# Reading a prefoldin interface, one side chain at a time

A tyrosine sits on an exposed strand of a prefoldin subunit from Digenea, offering a binder both a backbone to pair with and an aromatic ring to lean against. Here we follow a 63-residue minibinder modelled against that strand and the helices beside it.

Target sequence: MDAIYKRLNSEVEKVQNIQRELQKCLQAHRQLSAQLSENQNVAEDFTHLNQTNTIYKIVGPVLLKQDLEEAKETVKKRIAYITSELKRLDERIKDMEKQQDGCREQITKLQQRLQQEHTKAALKT

Starting binder: GEEFTPLELKIIRALRRKYAAPGFFSEESLRRRLRRVAKEEGGQNAEALLEKMIRNGDPAEFQ

The predicted pose of the binder on its target:
């Protein structure tokens, strides 16, 4: 009886901890997805430019002239990085959901054992 | 360089919030984005603000 309650509380705590981490990963995924979209838009804009076009970078409240080929390379690297990070987040989210499902199955089994013990005790009286 | 008005700074902050992470734009692309942000923030004359941002970023304009 006491061991079942202790194990049940442990599994519930695990589910709650995993849920908190899941929410952090989902928020990070949302932010990175928005950044990916904006970088892809910039990369698309670049496909319409040649060396006669002036490129600017926003630095504080001002605009600084930039080299087109350096800007293209920078955006390309950012897209690759963000894409890699989104893939890692997708895998981590999948793993955490699997772990959470395992914990929920254990909680169901422990709750069933508790109900059986309560029913058995009630029938003794 | 020239000082920015409070409204101009509001528009610039909104522009940076939306687009600073990619951070590289052609002049025409910036003009389009700045018009949209300025309209959303209640401003006008995005062209003048763009020119001011370019002037203030030019090393030759700094004494």
């Amino acid at each position: 009886m006491d061991a079942i309650y202790k194990r049940l509380n442990s599994e519930v705590e695990k589910v709650q901890n995993i849920q908190r981490e899941l929410q952090k990963c989902l928020q990070a995924h949302r932010q990175l997805s928005a950044q990916l979209s904006e970088n892809q838009n910039v990369a698309e804009d670049f496909t319409h430019l040649n060396q006669t076009n002036t490129i600017y970078k926003i630095v504080g409240p001002v605009l600084l002239k930039q080299d087109l080929e350096e800007a293209k390379e920078t955006v390309k690297k950012r897209i690759a990085y963000i894409t890699s990070e989104l893939k890692r987040l997708d895998e981590r989210i999948k793993d955490m959901e699997k772990q959470q499902d395992g914990c929920r199955e254990q909680i169901t089994k422990l709750q069933q054992r508790l109900q059986q013990e309560h029913t058995k005790a009630a029938l003794k009286t | 360089g020239e000082e920015f008005t409070p409204l101009e700074l509001k528009i610039i902050r909104a522009l940076r919030r939306k687009y600073a992470a990619p951070g590289f734009f052609s002049e025409e692309s910036l003009r389009r984005r700045l018009r949209r942000v300025a309209k959303e923030e209640g401003g006008q004359n995005a062209e003048a603000l763009l020119e001011k941002m370019i002037r203030n970023g030019d090393p030759a304009e700094f004494q």

All structures and binding outcomes here are computed predictions, not measurements.

The tyrosine is target Y56. The binder lays a short strand alongside it, while the binder's helices cover target I58, P61 and L63. Each round mutates the parent, the best design so far, and only a predicted improvement is carried forward.

## The binder's N-terminus and central strand

Round 1 makes E3P, and its predicted affinity roughly equals the parent's. Neither glutamate nor proline keeps a steady contact with the target from this spot in the binder's opening loop, which probably explains the indifference.

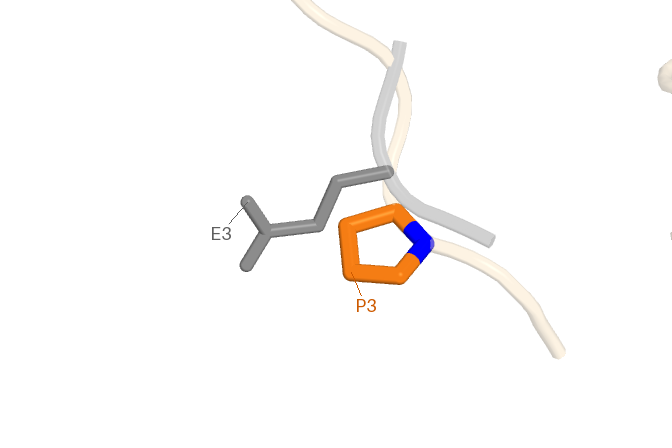
Binder E3P, with the old side chain gray and the new one orange; target residues, blue in close-ups, are too distant to appear here. In every panel, a dashed line is a polar contact in that particular model; a bond that most other predictions lack is treated as absent in the text.

In round 2, F25H produces about the same modelled binding as the parent. This binder strand residue shares a backbone hydrogen bond with target Y56 and touches target V42 and I58. The smaller, more polar histidine gives up V42 but keeps the rest, which may be enough to hold the strand.

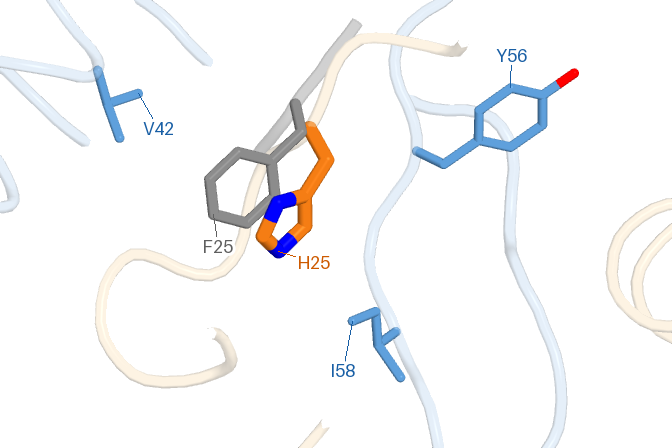
Binder F25H with target V42, Y56 and I58.

If A21Y and G23Q are made, as in round 3, binding is likely to be comparable. In the loop before the binder's strand, tyrosine trades a backbone hydrogen bond to target R78 for packing against target Q35, R78 and I82. Glutamine preserves glycine's backbone bond to target I58. Touching more surface brings no clear gain.

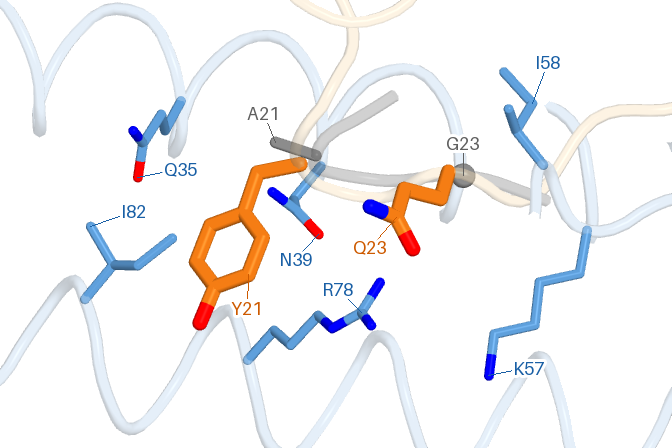
Binder A21Y and G23Q near target Q35, I58, R78 and I82.

Round 4 tries F24I, and predicted binding is far stronger. The phenylalanine on the binder's strand reaches target F46, I55, K57, Q66, A71 and T74. Isoleucine retains only F46, K57 and T74, while binder A21 picks up target Q35.

A shorter contact list does not explain the gain. Perhaps isoleucine, which is beta-branched and favors strands, fits more comfortably between the target's strand and helices. F24I joins the parent.

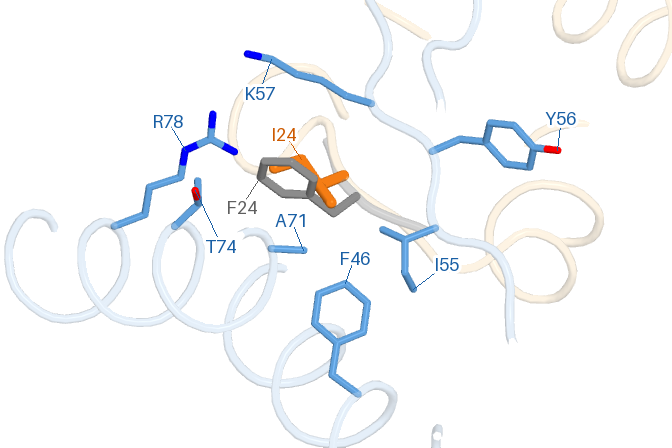
Binder F24I among target F46, I55, K57, A71 and T74.

## The binder's loops and flanking helices

A21P, in round 5, is expected to leave affinity essentially intact. Proline restricts the binder loop's backbone, but it rests against target Q35 just as alanine does.

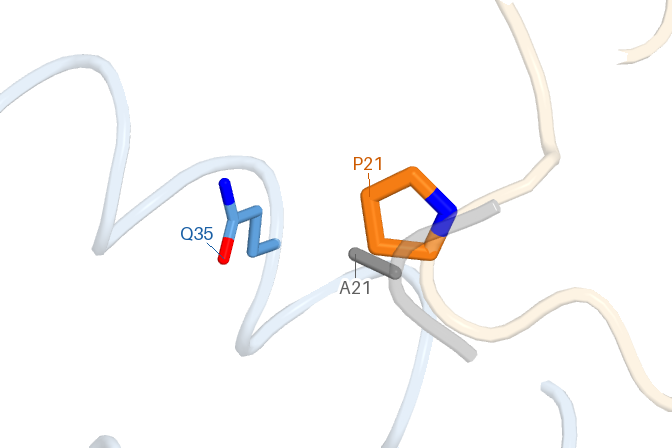
Binder A21P beside target Q35.

Round 6 pairs F4D with L50V, and predicted affinity trails the parent's by a wide margin. Aspartate drops the opening loop's contact with target P61, and valine, in the binder's third helix, loses leucine's glancing touch on target L63. Binder M53 also loses both its packing and its backbone hydrogen bond with L63. That disturbance may be the real cost, though neither mutation can be singled out.

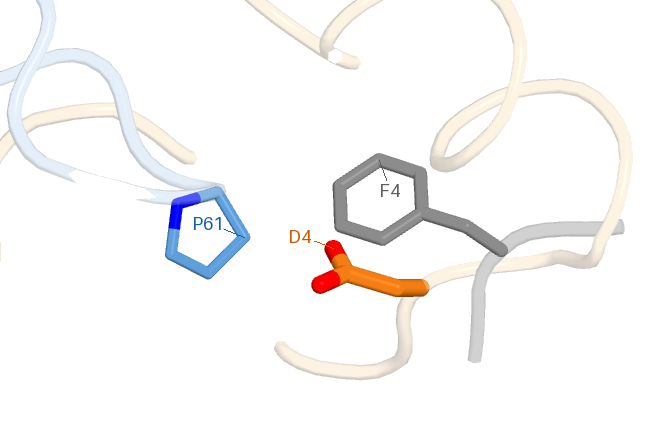
Binder F4D beside target P61.

In round 7, E27Y and L30M produce modelled binding on a par with the parent's. Both lie in the binder's second helix. Tyrosine keeps glutamate's backbone bond to target T54 and its contact with target Y56, suggesting the charge is dispensable. Methionine adds target Y56 to leucine's contacts with I58 and L63, while binder F25 lets go of I58.

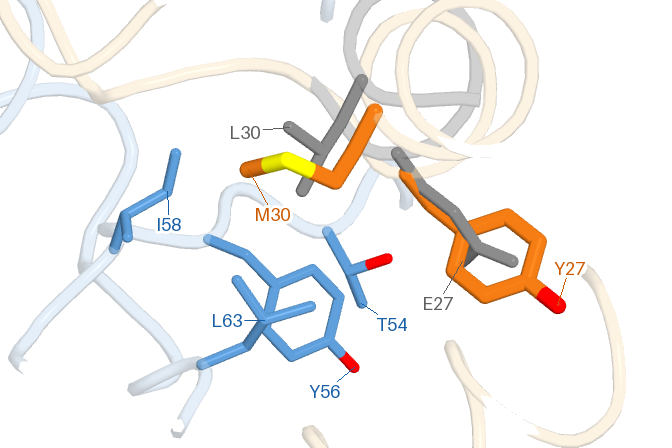
Binder E27Y and L30M with target T54, Y56, I58 and L63.

If L15Y and I54Y are made, in round 8, binding is predicted to be far poorer. Binder position 15, in the first helix, still meets target I58. Position 54, in the third, keeps target Y56 but loses L63. Bulky rings with polar tips may fit this greasy surface less well than aliphatic side chains, but either mutation could be responsible.

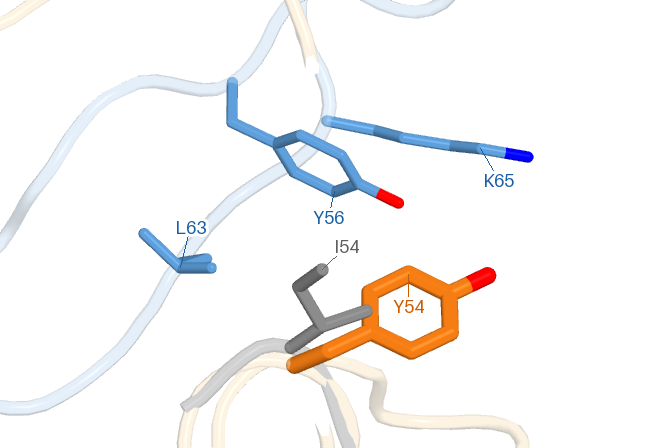
Binder I54Y with target Y56, L63 and K65.

## The loop facing the target's helices

Round 9 combines Y19L with A21P, and computed binding is stronger. Binder Y19 lies against the charged target E38, whereas leucine finds the hydrophobic I58. Binder P21 keeps target Q35 and adds a backbone hydrogen bond to N39. Nearby, binder A20 gains target Q35 and E38, and binder P22 swaps target N39 for T74, although binder L15 and F25 lose I58.

A21P alone changes little on this same parent, so the gain points to Y19L, by itself or together with the proline. Both are carried forward.

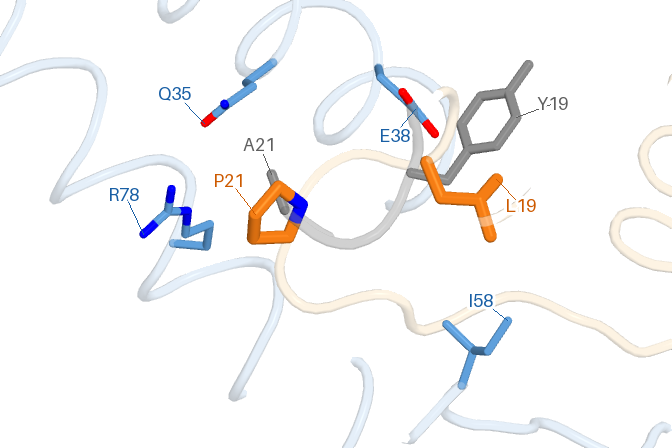
Binder Y19L and A21P with target Q35, E38, I58 and R78.

In round 10, F4A and P22L are expected to lower affinity. Alanine no longer reaches target P61. Leucine keeps proline's contacts with target T74 and R78 and adds V75, but binder P21 loses its bond to target N39 and binder A20 slips off Q35. Proline may be shaping the loop for its neighbors, though the mutations are not tested separately.

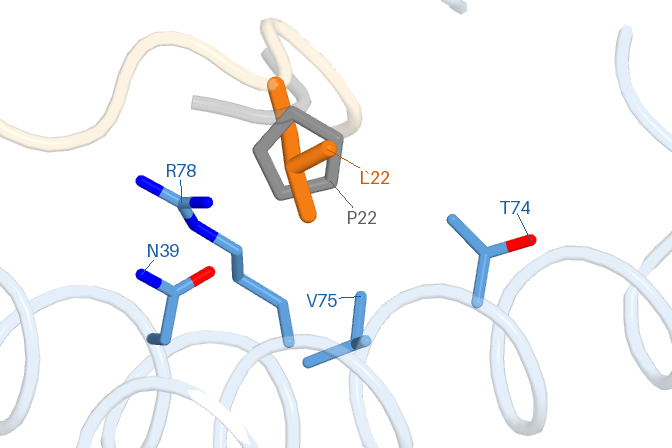
Binder P22L with target N39, T74, V75 and R78.

Round 11 brings A20H and G23M, whose predicted affinity about matches the parent's. Histidine stays on target E38 and exchanges Q35 for N39. Methionine retains the backbone bond to target I58 and also leans on that residue. As in round 3, binder position 23 seems to work mainly through its backbone.

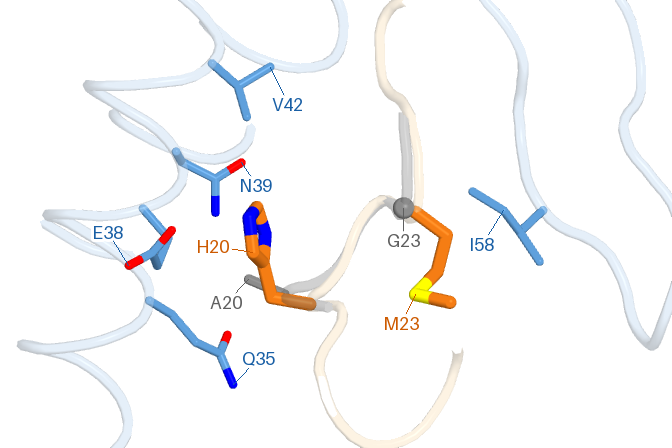
Binder A20H and G23M near target Q35, E38, N39 and I58.

F4S and R33K, in round 12, give modelled binding roughly equivalent to the parent's. Binder R33, on the second helix, starts out paired with target D45 but now forms a salt bridge with E38, which lysine preserves. Serine loses target P61 with no evident penalty, so losing that contact is unlikely to explain rounds 6 and 10 on its own.

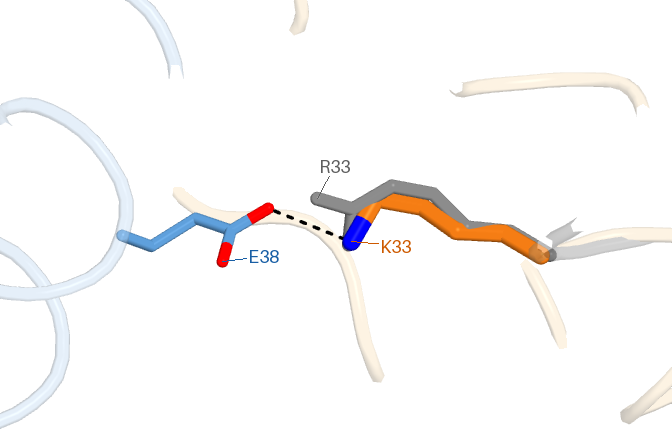
Binder R33K beside target E38.

With P21Q and I54L, in round 13, binding is expected to be poorer. Glutamine keeps the backbone bond to target N39, but both it and binder A20 lose target Q35. Leucine touches target Y56 and L63 as isoleucine does, though binder L50 comes away from L63. A looser loop, altered helix packing or both could account for the drop.

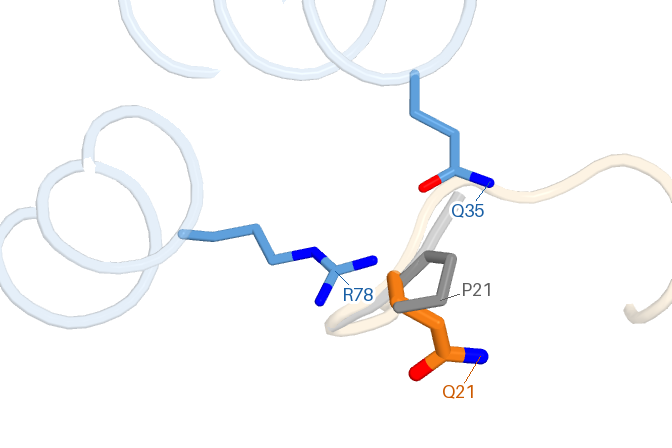
Binder P21Q with target Q35 and R78.

Round 14 makes R16K and P22G, and predicted binding is much weaker. In the binder's first helix, lysine keeps target I58 and the hydrogen bond to G60's backbone, but no longer nestles against G60. Glycine replaces proline's packing against target T74 and R78 with a backbone bond to R78. Binder L19 and A20 lose their contacts too, as might happen if flexible glycine unsettles the loop, although R16K may contribute.

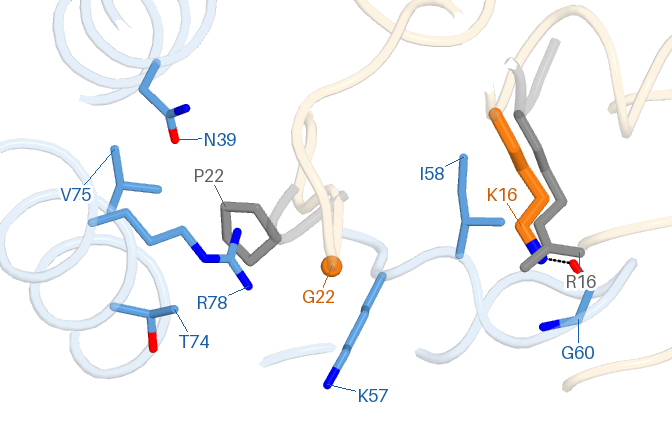
Binder R16K and P22G near target I58, G60, T74 and R78.

## The paired strands and their surroundings

In round 15, F25Y and L50F are expected to raise affinity. Tyrosine preserves phenylalanine's contacts with target E38 and V42 and its backbone bond to Y56. It also hydrogen-bonds to E38, whose carboxylate is a natural partner for a hydroxyl.

On the third helix, binder F50 extends from target L63 to Y56, while binder L30 withdraws from both. The polar bond and the broader ring are each plausible contributors, and both mutations enter the parent.

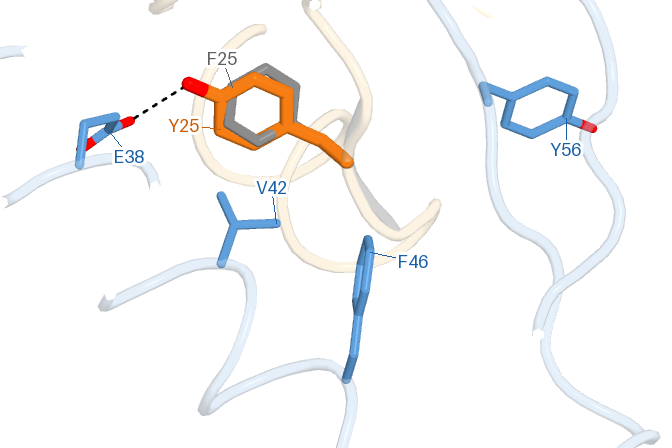
Binder F25Y with target E38, V42, F46 and Y56.

Round 16 introduces L19E and P22K, and predicted affinity falls far behind the parent's. Glutamate abandons target I58, a poor partner for a charge. Lysine makes a backbone bond to the like-charged target R78 but loses proline's packing there and at T74. Binder A20 and P21 also come off target Q35, suggesting that the pair unseats much of the loop.

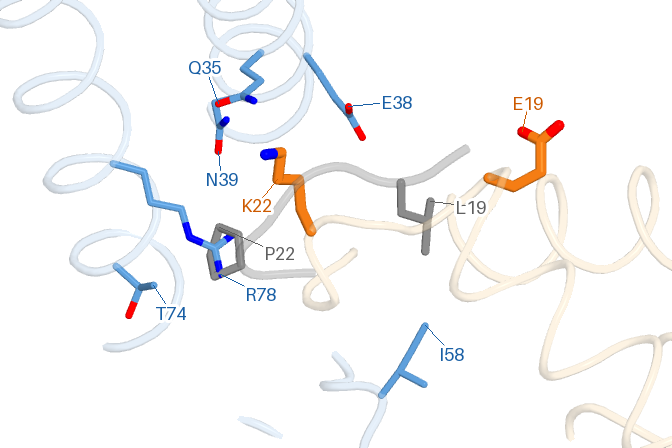
Binder L19E and P22K near target Q35, I58, T74 and R78.

In round 17, G23R and S26T produce about the same computed binding as the parent. Arginine keeps the backbone bond to target I58 and lies against it. On the binder's strand, threonine settles onto target F46 and L49, which serine only grazes. These gains may be offset as binder L19 loses target I58 and binder I24 loses F46.

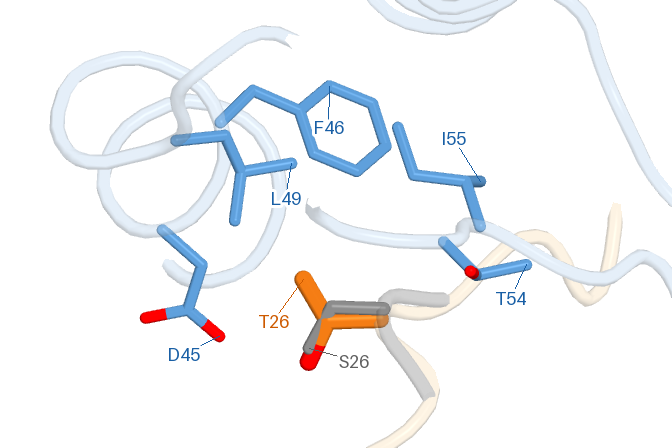
Binder S26T with target D45, F46, L49, T54 and I55.

## The whole interface

The best design is the one from round 15, carrying Y19L, A21P, F24I, F25Y and L50F. It is predicted to bind far better than the starting binder, and its interface is modelled with confidence.

Final binder: GEEFTPLELKIIRALRRKLAPPGIYSEESLRRRLRRVAKEEGGQNAEALFEKMIRNGDPAEFQ

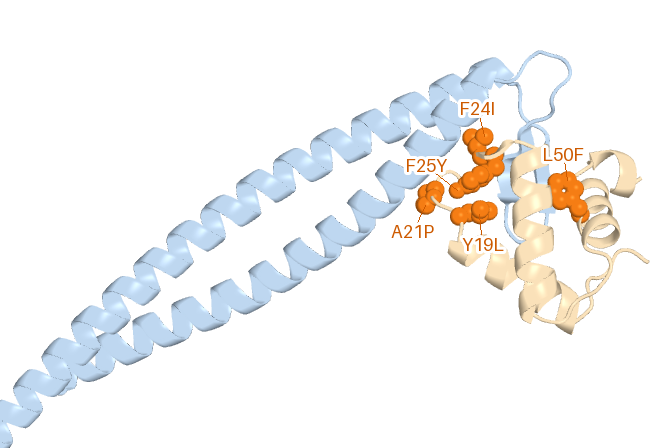
The final complex, with the target pale blue, the binder pale orange and the side chains changed from the start as orange spheres.

The predictions favor a binder whose backbone pairs with target T54, Y56 and I58, through binder positions 27, 25 and 23. The clearest side-chain preference is isoleucine over phenylalanine at binder 24, facing target F46, K57 and T74. Tyrosine at binder 25, bonding to target E38, is favored together with phenylalanine at binder 50, covering target Y56 and L63.

In the binder's loop, the models favor hydrophobic leucine at 19, against target I58, and prolines at 21 and 22, against the target's helices. Binder positions 3, 23, 26 and 27 look more permissive, and either arginine or lysine serves at 33.

The predictions argue against replacing binder P22 or I54, putting charges at binder 19 and 22, or loosening the third helix's hold on target L63. These warnings all come from paired mutations, so they mark where to be careful without isolating a cause.